Target, a DUF6894 domain-containing protein from Bradyrhizobium: MPRYYFDTSDNEKFVPDDVGVEIASFEDVKREASRAMADFAKDVLPGSVVRTLAIVVRDGGGPVLRVGLRFEIEHAAVR

Starting binder, a nanobody: QVQLVESGGGLVQAGGSLKVSCAASGRTISTYTMAWFRQAPGKEREFVSGISSGDYTAYADSVKGRFTISRDNTKNTVSLQMDSLKPEDTAVYYCAALPPTFSLSRKPEEYDYWGQGTQVTVSS

The target site spans strands bearing Phe6, Thr8 and Val15, a loop from Pro16 to Ile23, and a helical face from Glu32 to Val44. The nanobody meets it mainly through CDR3. Numbering is sequential along each chain, not an antibody scheme.

All structures and outcomes here are computed, not measured. Each variant edits the binder and is compared with the reference, the best design so far.

## Variant 1

Q: Binder Phe102, in CDR3, rests against target Phe6 and Ala36. What does F102P do?

A: It is predicted to improve binding and becomes the reference. Proline keeps those contacts and adds target Thr8 and Ile55, suggesting that a compact side chain settles better into this largely hydrophobic patch.

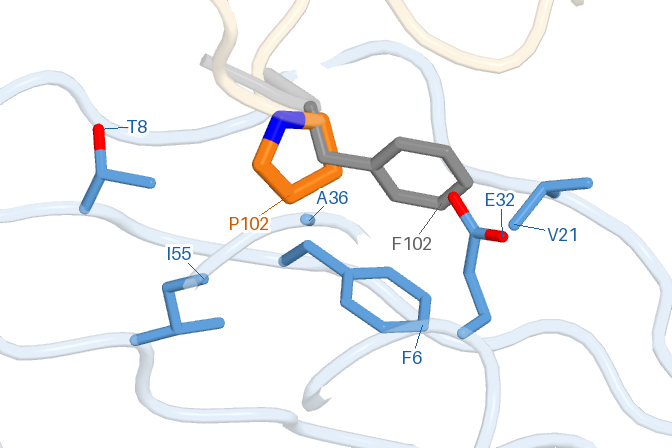
F102P, with the old side chain gray, the new one orange, and target residues including Phe6, Thr8, Ala36 and Ile55 blue. In every panel, a dashed line is a polar contact in that particular model; some don't hold up in repeat predictions, and the text doesn't count them.

## Variant 2

Q: Binder Ser52, in CDR2, has no lasting contact, while Pro99, in CDR3, touches target Phe40 and Val44. How do S52R and P99I fare?

A: The pair is predicted to improve binding and is carried forward. Arg52 forms a salt bridge with target Asp17, hydrogen-bonds to the Gly20 backbone and lies against Val21; Ile99 keeps only Phe40. A positive charge plausibly suits this acidic loop, though neither edit is isolated.

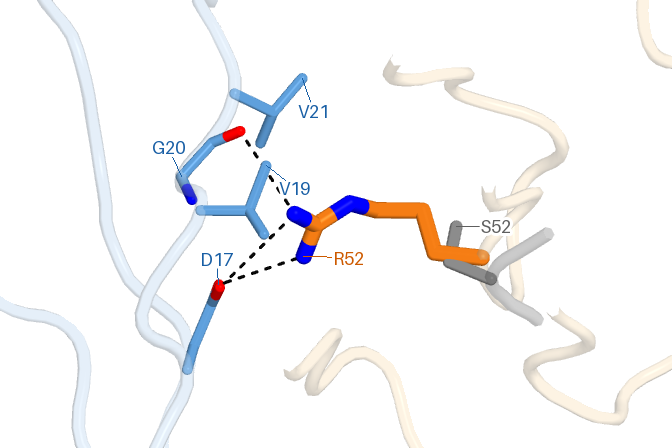
S52R beside target Asp17, Gly20 and Val21.

## Variant 3

Q: In CDR3, binder Leu98 contacts target Val15, and Ile99 contacts target Phe40. What follows from L98G and I99P?

A: They are predicted to impair binding sharply, so the reference stays. Neither new residue holds a contact, and binder Thr101 and Asp112 lose their bonds to target Thr8 and Lys13. Adjacent glycine and proline may reshape the loop.

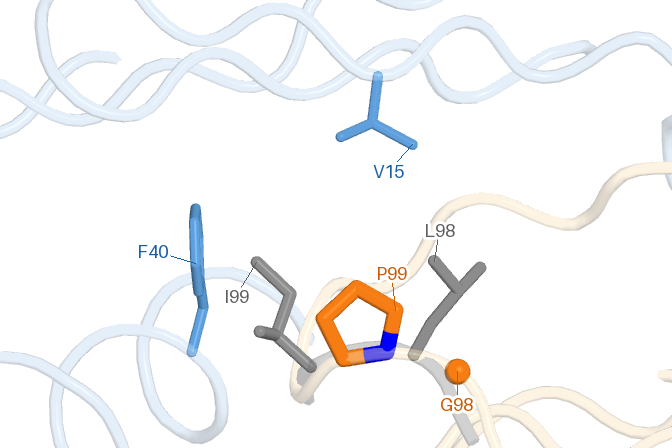
L98G and I99P with target Val15 and Phe40.

## Variant 4

Q: Binder Ile99 touches target Phe40; Leu104, also in CDR3, pairs backbones with target Asp18 and leans on Val19. What about I99M with L104K?

A: The variant is predicted to impair binding greatly and is dropped. Met99 trades Phe40 for target Lys13, while Lys104 keeps leucine's contacts and adds a hydrogen bond to the target Gly20 backbone. Lost Phe40 packing or a charge beside hydrophobic Val19 could be responsible.

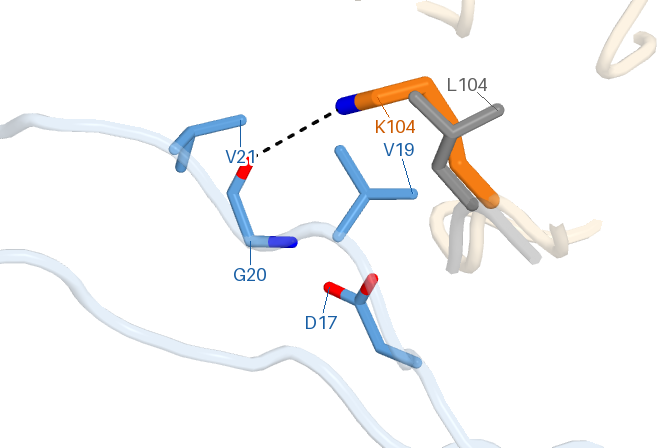
L104K near target Asp17, Val19 and Gly20.

## Variant 5

Q: In CDR2, binder Arg52 engages target Asp17, Gly20 and Val21, and Ala58 grazes Val19. What happens with R52F and A58F?

A: Together they are predicted to impair binding severely and are not kept. Phe58 packs against target Val19, but Phe52 only brushes Val21, and several CDR3 contacts shift. Losing arginine's salt bridge and hydrogen bond is a likely contributor.

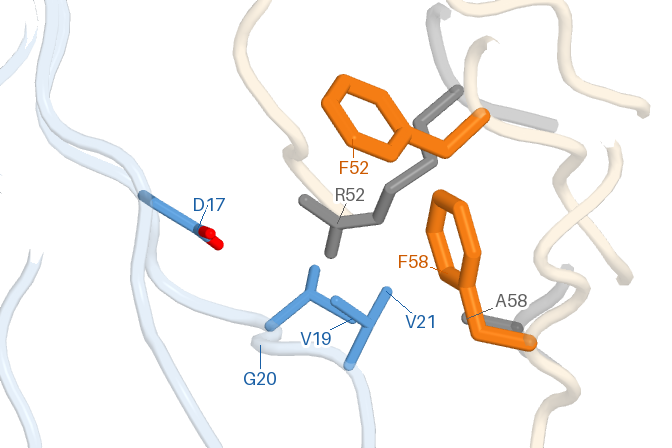
R52F and A58F with target Asp17, Val19, Gly20 and Val21.

## Variant 6

Q: Binder Asp55, in CDR2, has no stable partner, and Pro100, in CDR3, touches target Asp43. What do D55G and P100Y bring?

A: They are predicted to improve binding, giving a new reference. Tyr100 spreads over target Phe40, Asp43 and Val44, although binder Arg27 loses its salt bridge to Asp43. Gly55 makes no contact. Broader helix coverage may help, as may shedding a negative charge near an acidic target.

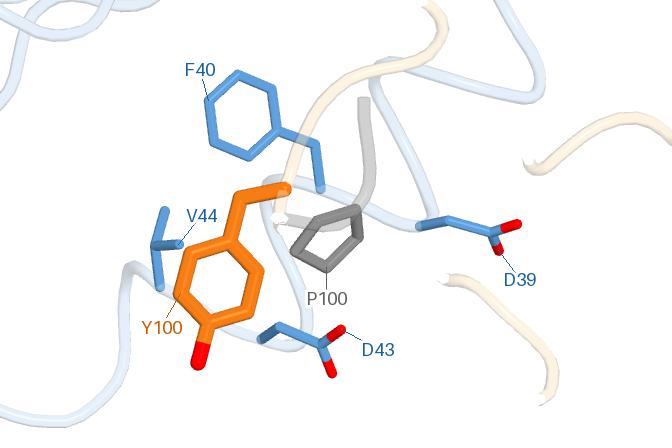
P100Y against target Phe40, Asp43 and Val44.

## Variant 7

Q: Binder Leu98 touches target Val15, while Arg106, in CDR3, hydrogen-bonds to target Asp18 and lies against Asp18 and Val19. How do L98G and R106Y compare?

A: Predicted binding is about unchanged, and the reference stands. Tyr106 retains the packing and its own backbone's bond to Asp18. Gly98 loses target Val15, but binder Thr101 and Glu110 now touch it, perhaps compensating.

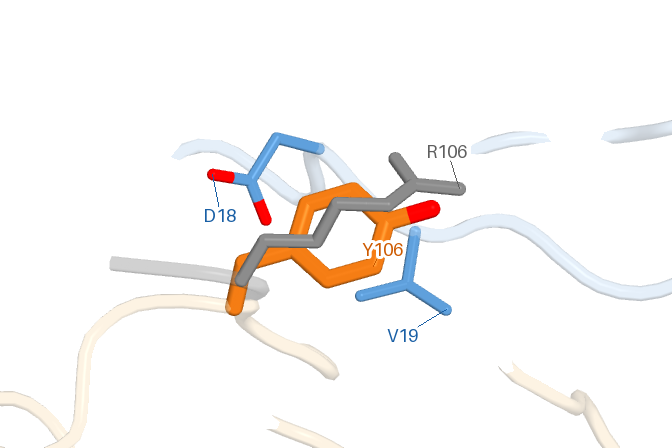
R106Y beside target Asp18 and Val19.

## Variant 8

Q: Binder Ser53, in CDR2, hydrogen-bonds to target Arg35. Ser103, in CDR3, bonds to target Thr8 and the Phe6 and Val15 backbones, and touches Asp17. What comes of S53I and S103T?

A: This pair is predicted to impair binding and is set aside. Ile53 gives up Arg35 and merely skims target Asp39. Thr103 keeps bonds to Phe6 and Thr8 but loses the one to Val15. Its extra methyl may crowd the site, though either edit could be at fault.

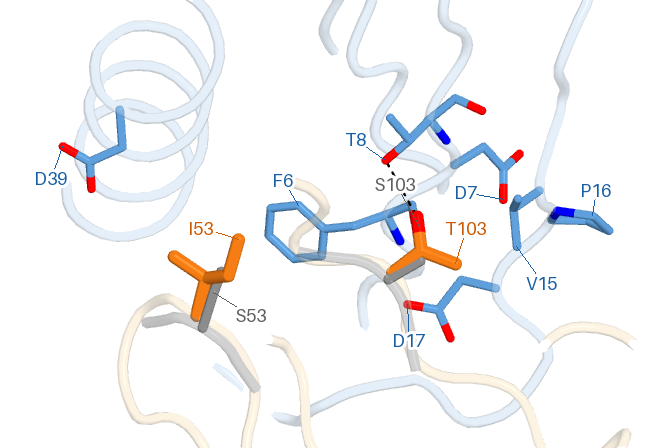
S53I and S103T with target Phe6, Thr8, Val15, Asp17 and Asp39.

## Variant 9

Q: Binder Ser103 hydrogen-bonds to target Phe6, Thr8 and Val15. What does S103Y do alone?

A: It is predicted to impair binding heavily and is rejected. Tyr103 presses on target Thr8 and Val15 without any of serine's hydrogen bonds, and binder Thr101 loses its bond to Thr8. The site appears to need a small hydroxyl close to the backbone.

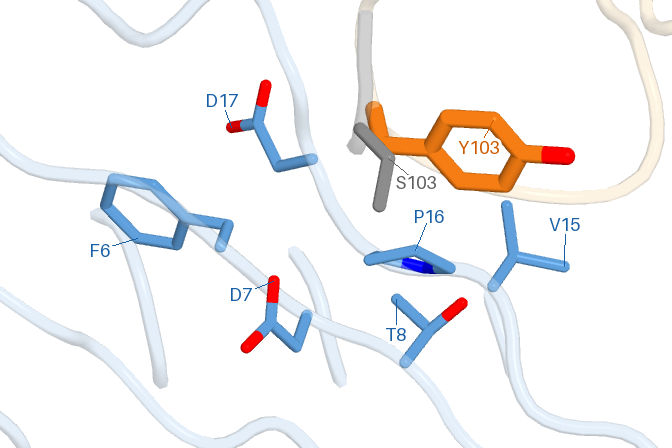
S103Y among target Phe6, Thr8, Val15 and Asp17.

## Variant 10

Q: Binder Tyr56, in CDR2, lies across target Val21, Ile23 and Glu32. What is the effect of Y56Q?

A: The edit is predicted to impair binding, and the reference holds. Gln56 touches only target Val21, probably because it is too small to span the gap from loop to helix.

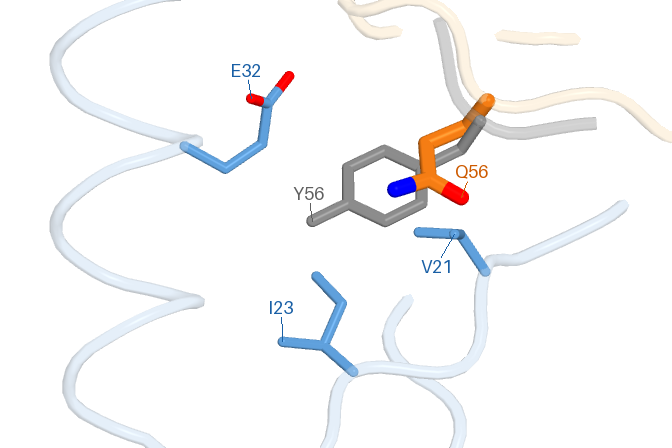
Y56Q with target Val21, Ile23 and Glu32.

## Variant 11

Q: Binder Gly54, in CDR2, lightly touches target Glu32 and Arg35; Leu104 meets target Asp18 and Val19. How do G54N and L104V fare?

A: They are predicted to impair binding by a wide margin and are discarded. Asn54 hydrogen-bonds to Glu32 and Val104 keeps leucine's contacts, while binder Ser53 loses target Arg35 and Tyr100 loses Asp43. These changes do not clearly explain so large a drop.

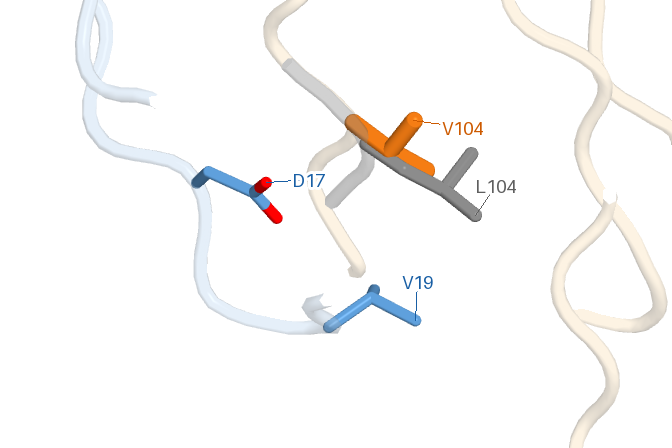
L104V near target Asp17 and Val19.

## Variant 12

Q: Binder Tyr56 covers target Val21, Ile23 and Glu32, and Pro102 sits against target Phe6, Ala36 and Ile55. What results from Y56R and P102I?

A: The combination is predicted to improve binding and takes over as the reference. Arg56 preserves tyrosine's packing and adds a salt bridge to Glu32, while Ile102 keeps proline's partners. The bridge is a plausible cause, but isoleucine may also fill the patch better.

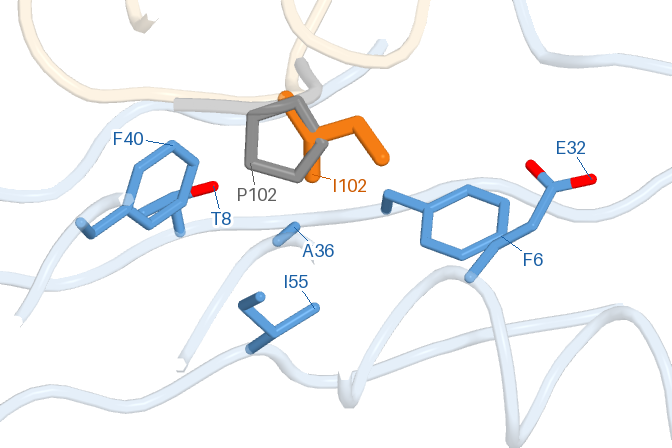
P102I with target Phe6, Ala36 and Ile55.

## Variant 13

Q: Binder Leu98 still rests on target Val15. What does L98T change?

A: It is predicted to impair binding and is not adopted. Thr98 loses Val15, binder Tyr100 swaps target Asp43 and Val44 for Thr8 and Lys13, and binder Thr101 loses its Thr8 bond. Leucine may help position CDR3, although variant 7 suggests other contacts can sometimes substitute.

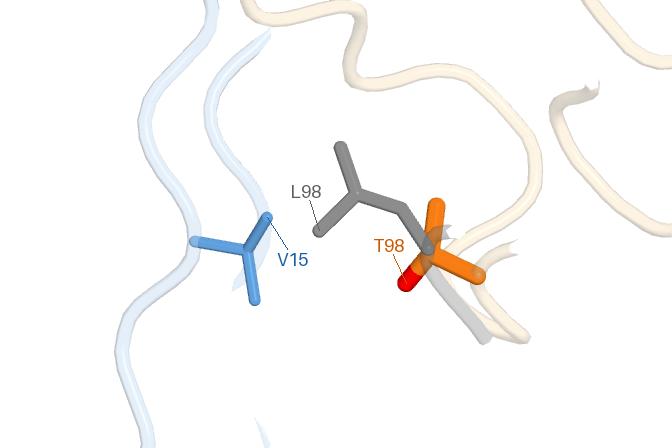
L98T beside target Val15.

## Variant 14

Q: Binder Ser53 now only grazes target Phe40. What happens with S53N?

A: Predicted binding stays much the same, as does the reference. Asn53 hydrogen-bonds to target Arg35 and Asp39 and packs against Phe40, while binder Ser105 loses its bond to target Asp18. The new bonds may just repay the cost of displacing water.

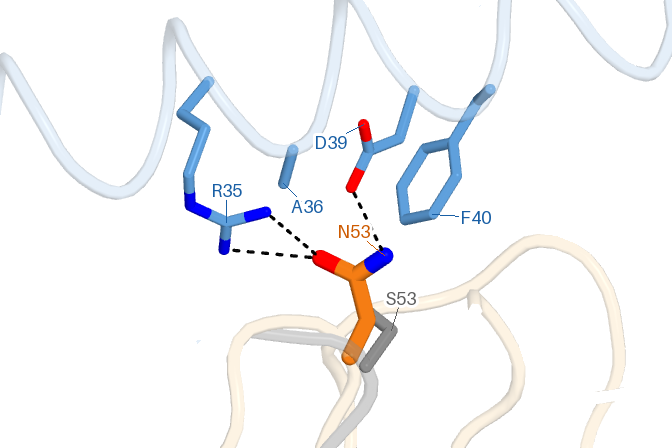
S53N with target Arg35, Asp39 and Phe40.

## Variant 15

Q: Binder Arg52 engages target Asp17, Gly20 and Val21, and Ser103 bonds to target Phe6, Thr8 and Val15. What do R52S and S103G do?

A: They are predicted to impair binding drastically and are left behind. Ser52 holds no contact, Gly103 only brushes target Phe6 and Asp17, and binder Arg56 loses target Glu32. The missing polar bonds probably explain the fall, though each edit's share is unknown.

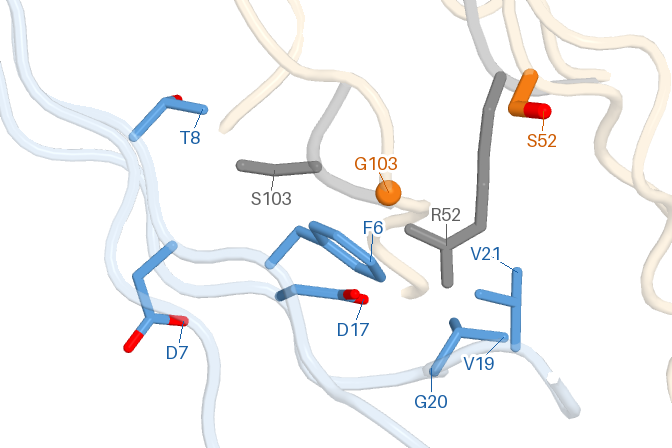
R52S and S103G with target Phe6, Thr8, Asp17, Gly20 and Val21.

## Variant 16

Q: Binder Leu104 and Arg106 both bond to target Asp18 and touch Val19, and Arg106 lies near the like-charged target Arg3. What about L104V with R106Y?

A: The variant is predicted to impair binding and is passed over. Both positions still hold Asp18 and Val19, and Val104 gains a backbone bond to target Asp17. Tyr106 removes the charge clash but loses arginine's bond to the Asp18 backbone. Since R106Y appeared in a neutral variant, shortening Leu104 is the tentative suspect.

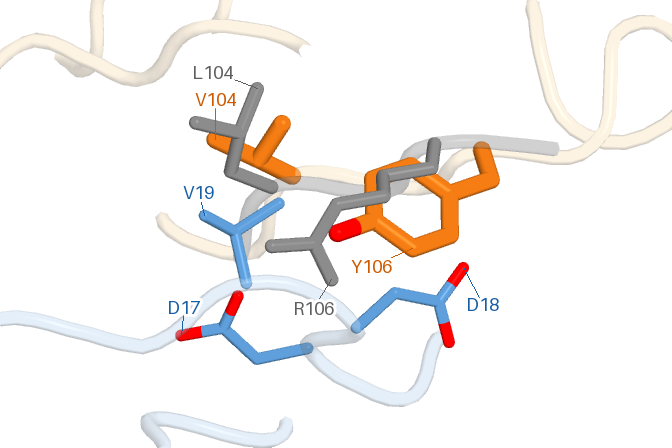
L104V and R106Y along target Asp17, Asp18 and Val19.

## Variant 17

Q: Binder Gly54 makes glancing contact with target Arg35. How does G54D fare?

A: It is predicted to impair binding, leaving the reference in place. Asp54 sits close to target Glu32, and binder Arg56 loses its salt bridge there. Repulsion is likely, and since neutral asparagine also appeared in a poorer variant, glycine's small size or flexibility may matter too.

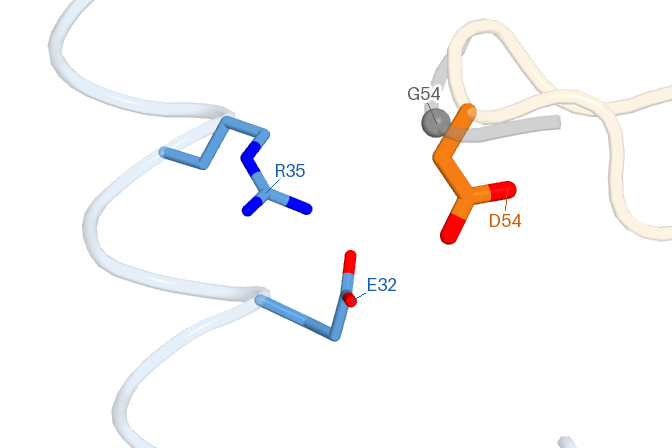
G54D near target Glu32 and Arg35.

## Variant 18

Q: Binder Arg56 spans target Val21, Ile23 and Glu32, and Ser105, in CDR3, hydrogen-bonds to target Asp18. What follows from R56D and S105L?

A: The pair is predicted to impair binding and is not retained. Asp56 reaches only target Val21, and Leu105 replaces the hydrogen bond with packing on target Pro16 and Asp18. Both edits give up polar bonds to acidic residues, so either may contribute.

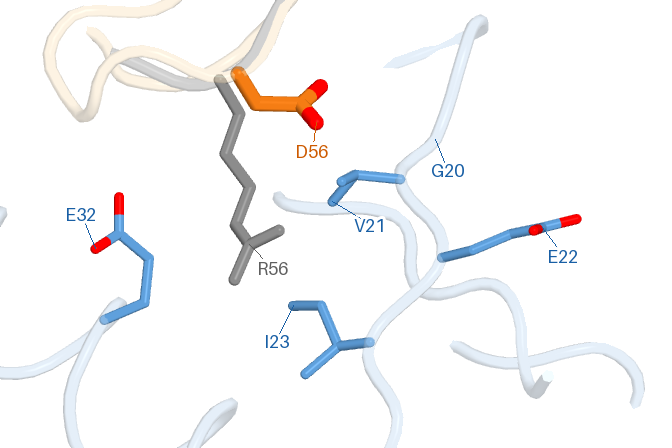
R56D with target Val21, Ile23 and Glu32.

## What the target wants

The best design is variant 12: QVQLVESGGGLVQAGGSLKVSCAASGRTISTYTMAWFRQAPGKEREFVSGIRSGGRTAYADSVKGRFTISRDNTKNTVSLQMDSLKPEDTAVYYCAALIYTISLSRKPEEYDYWGQGTQVTVSS

It carries S52R, D55G, Y56R, P99I, P100Y and F102I. It is predicted to improve binding greatly over the start, and its modelled interface is confident.

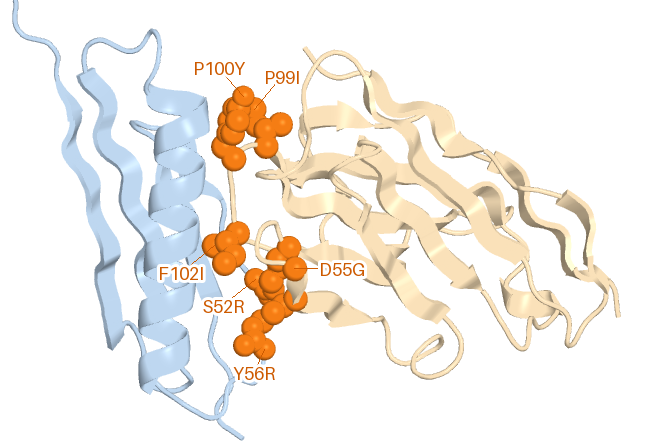
The final complex, with the target pale blue, the binder pale orange, and side chains that differ from the start as orange spheres.

In CDR3, the predictions favor serine at binder position 103, bonding to target Phe6, Thr8 and Val15, and a compact hydrophobic residue at 102, against target Phe6, Ala36 and Ile55. The favored designs also have tyrosine at 100 on the target helix, leucines at 98 and 104 against target Val15 and Val19, and hydrogen bonds from binder 104 to 106 to target Asp18.

In CDR2, they favor long, positive side chains: binder Arg52 reaching target Asp17, and Arg56 crossing target Val21 and Ile23 to Glu32. Several of these preferences rest on paired edits and are less certain.

The predictions argue against bulk or a missing hydroxyl at binder 103, shorter side chains at 56, replacing Gly54, Arg52 or Leu104, and acidic residues near target Glu32. Added hydrogen bonds do not by themselves bring a predicted gain.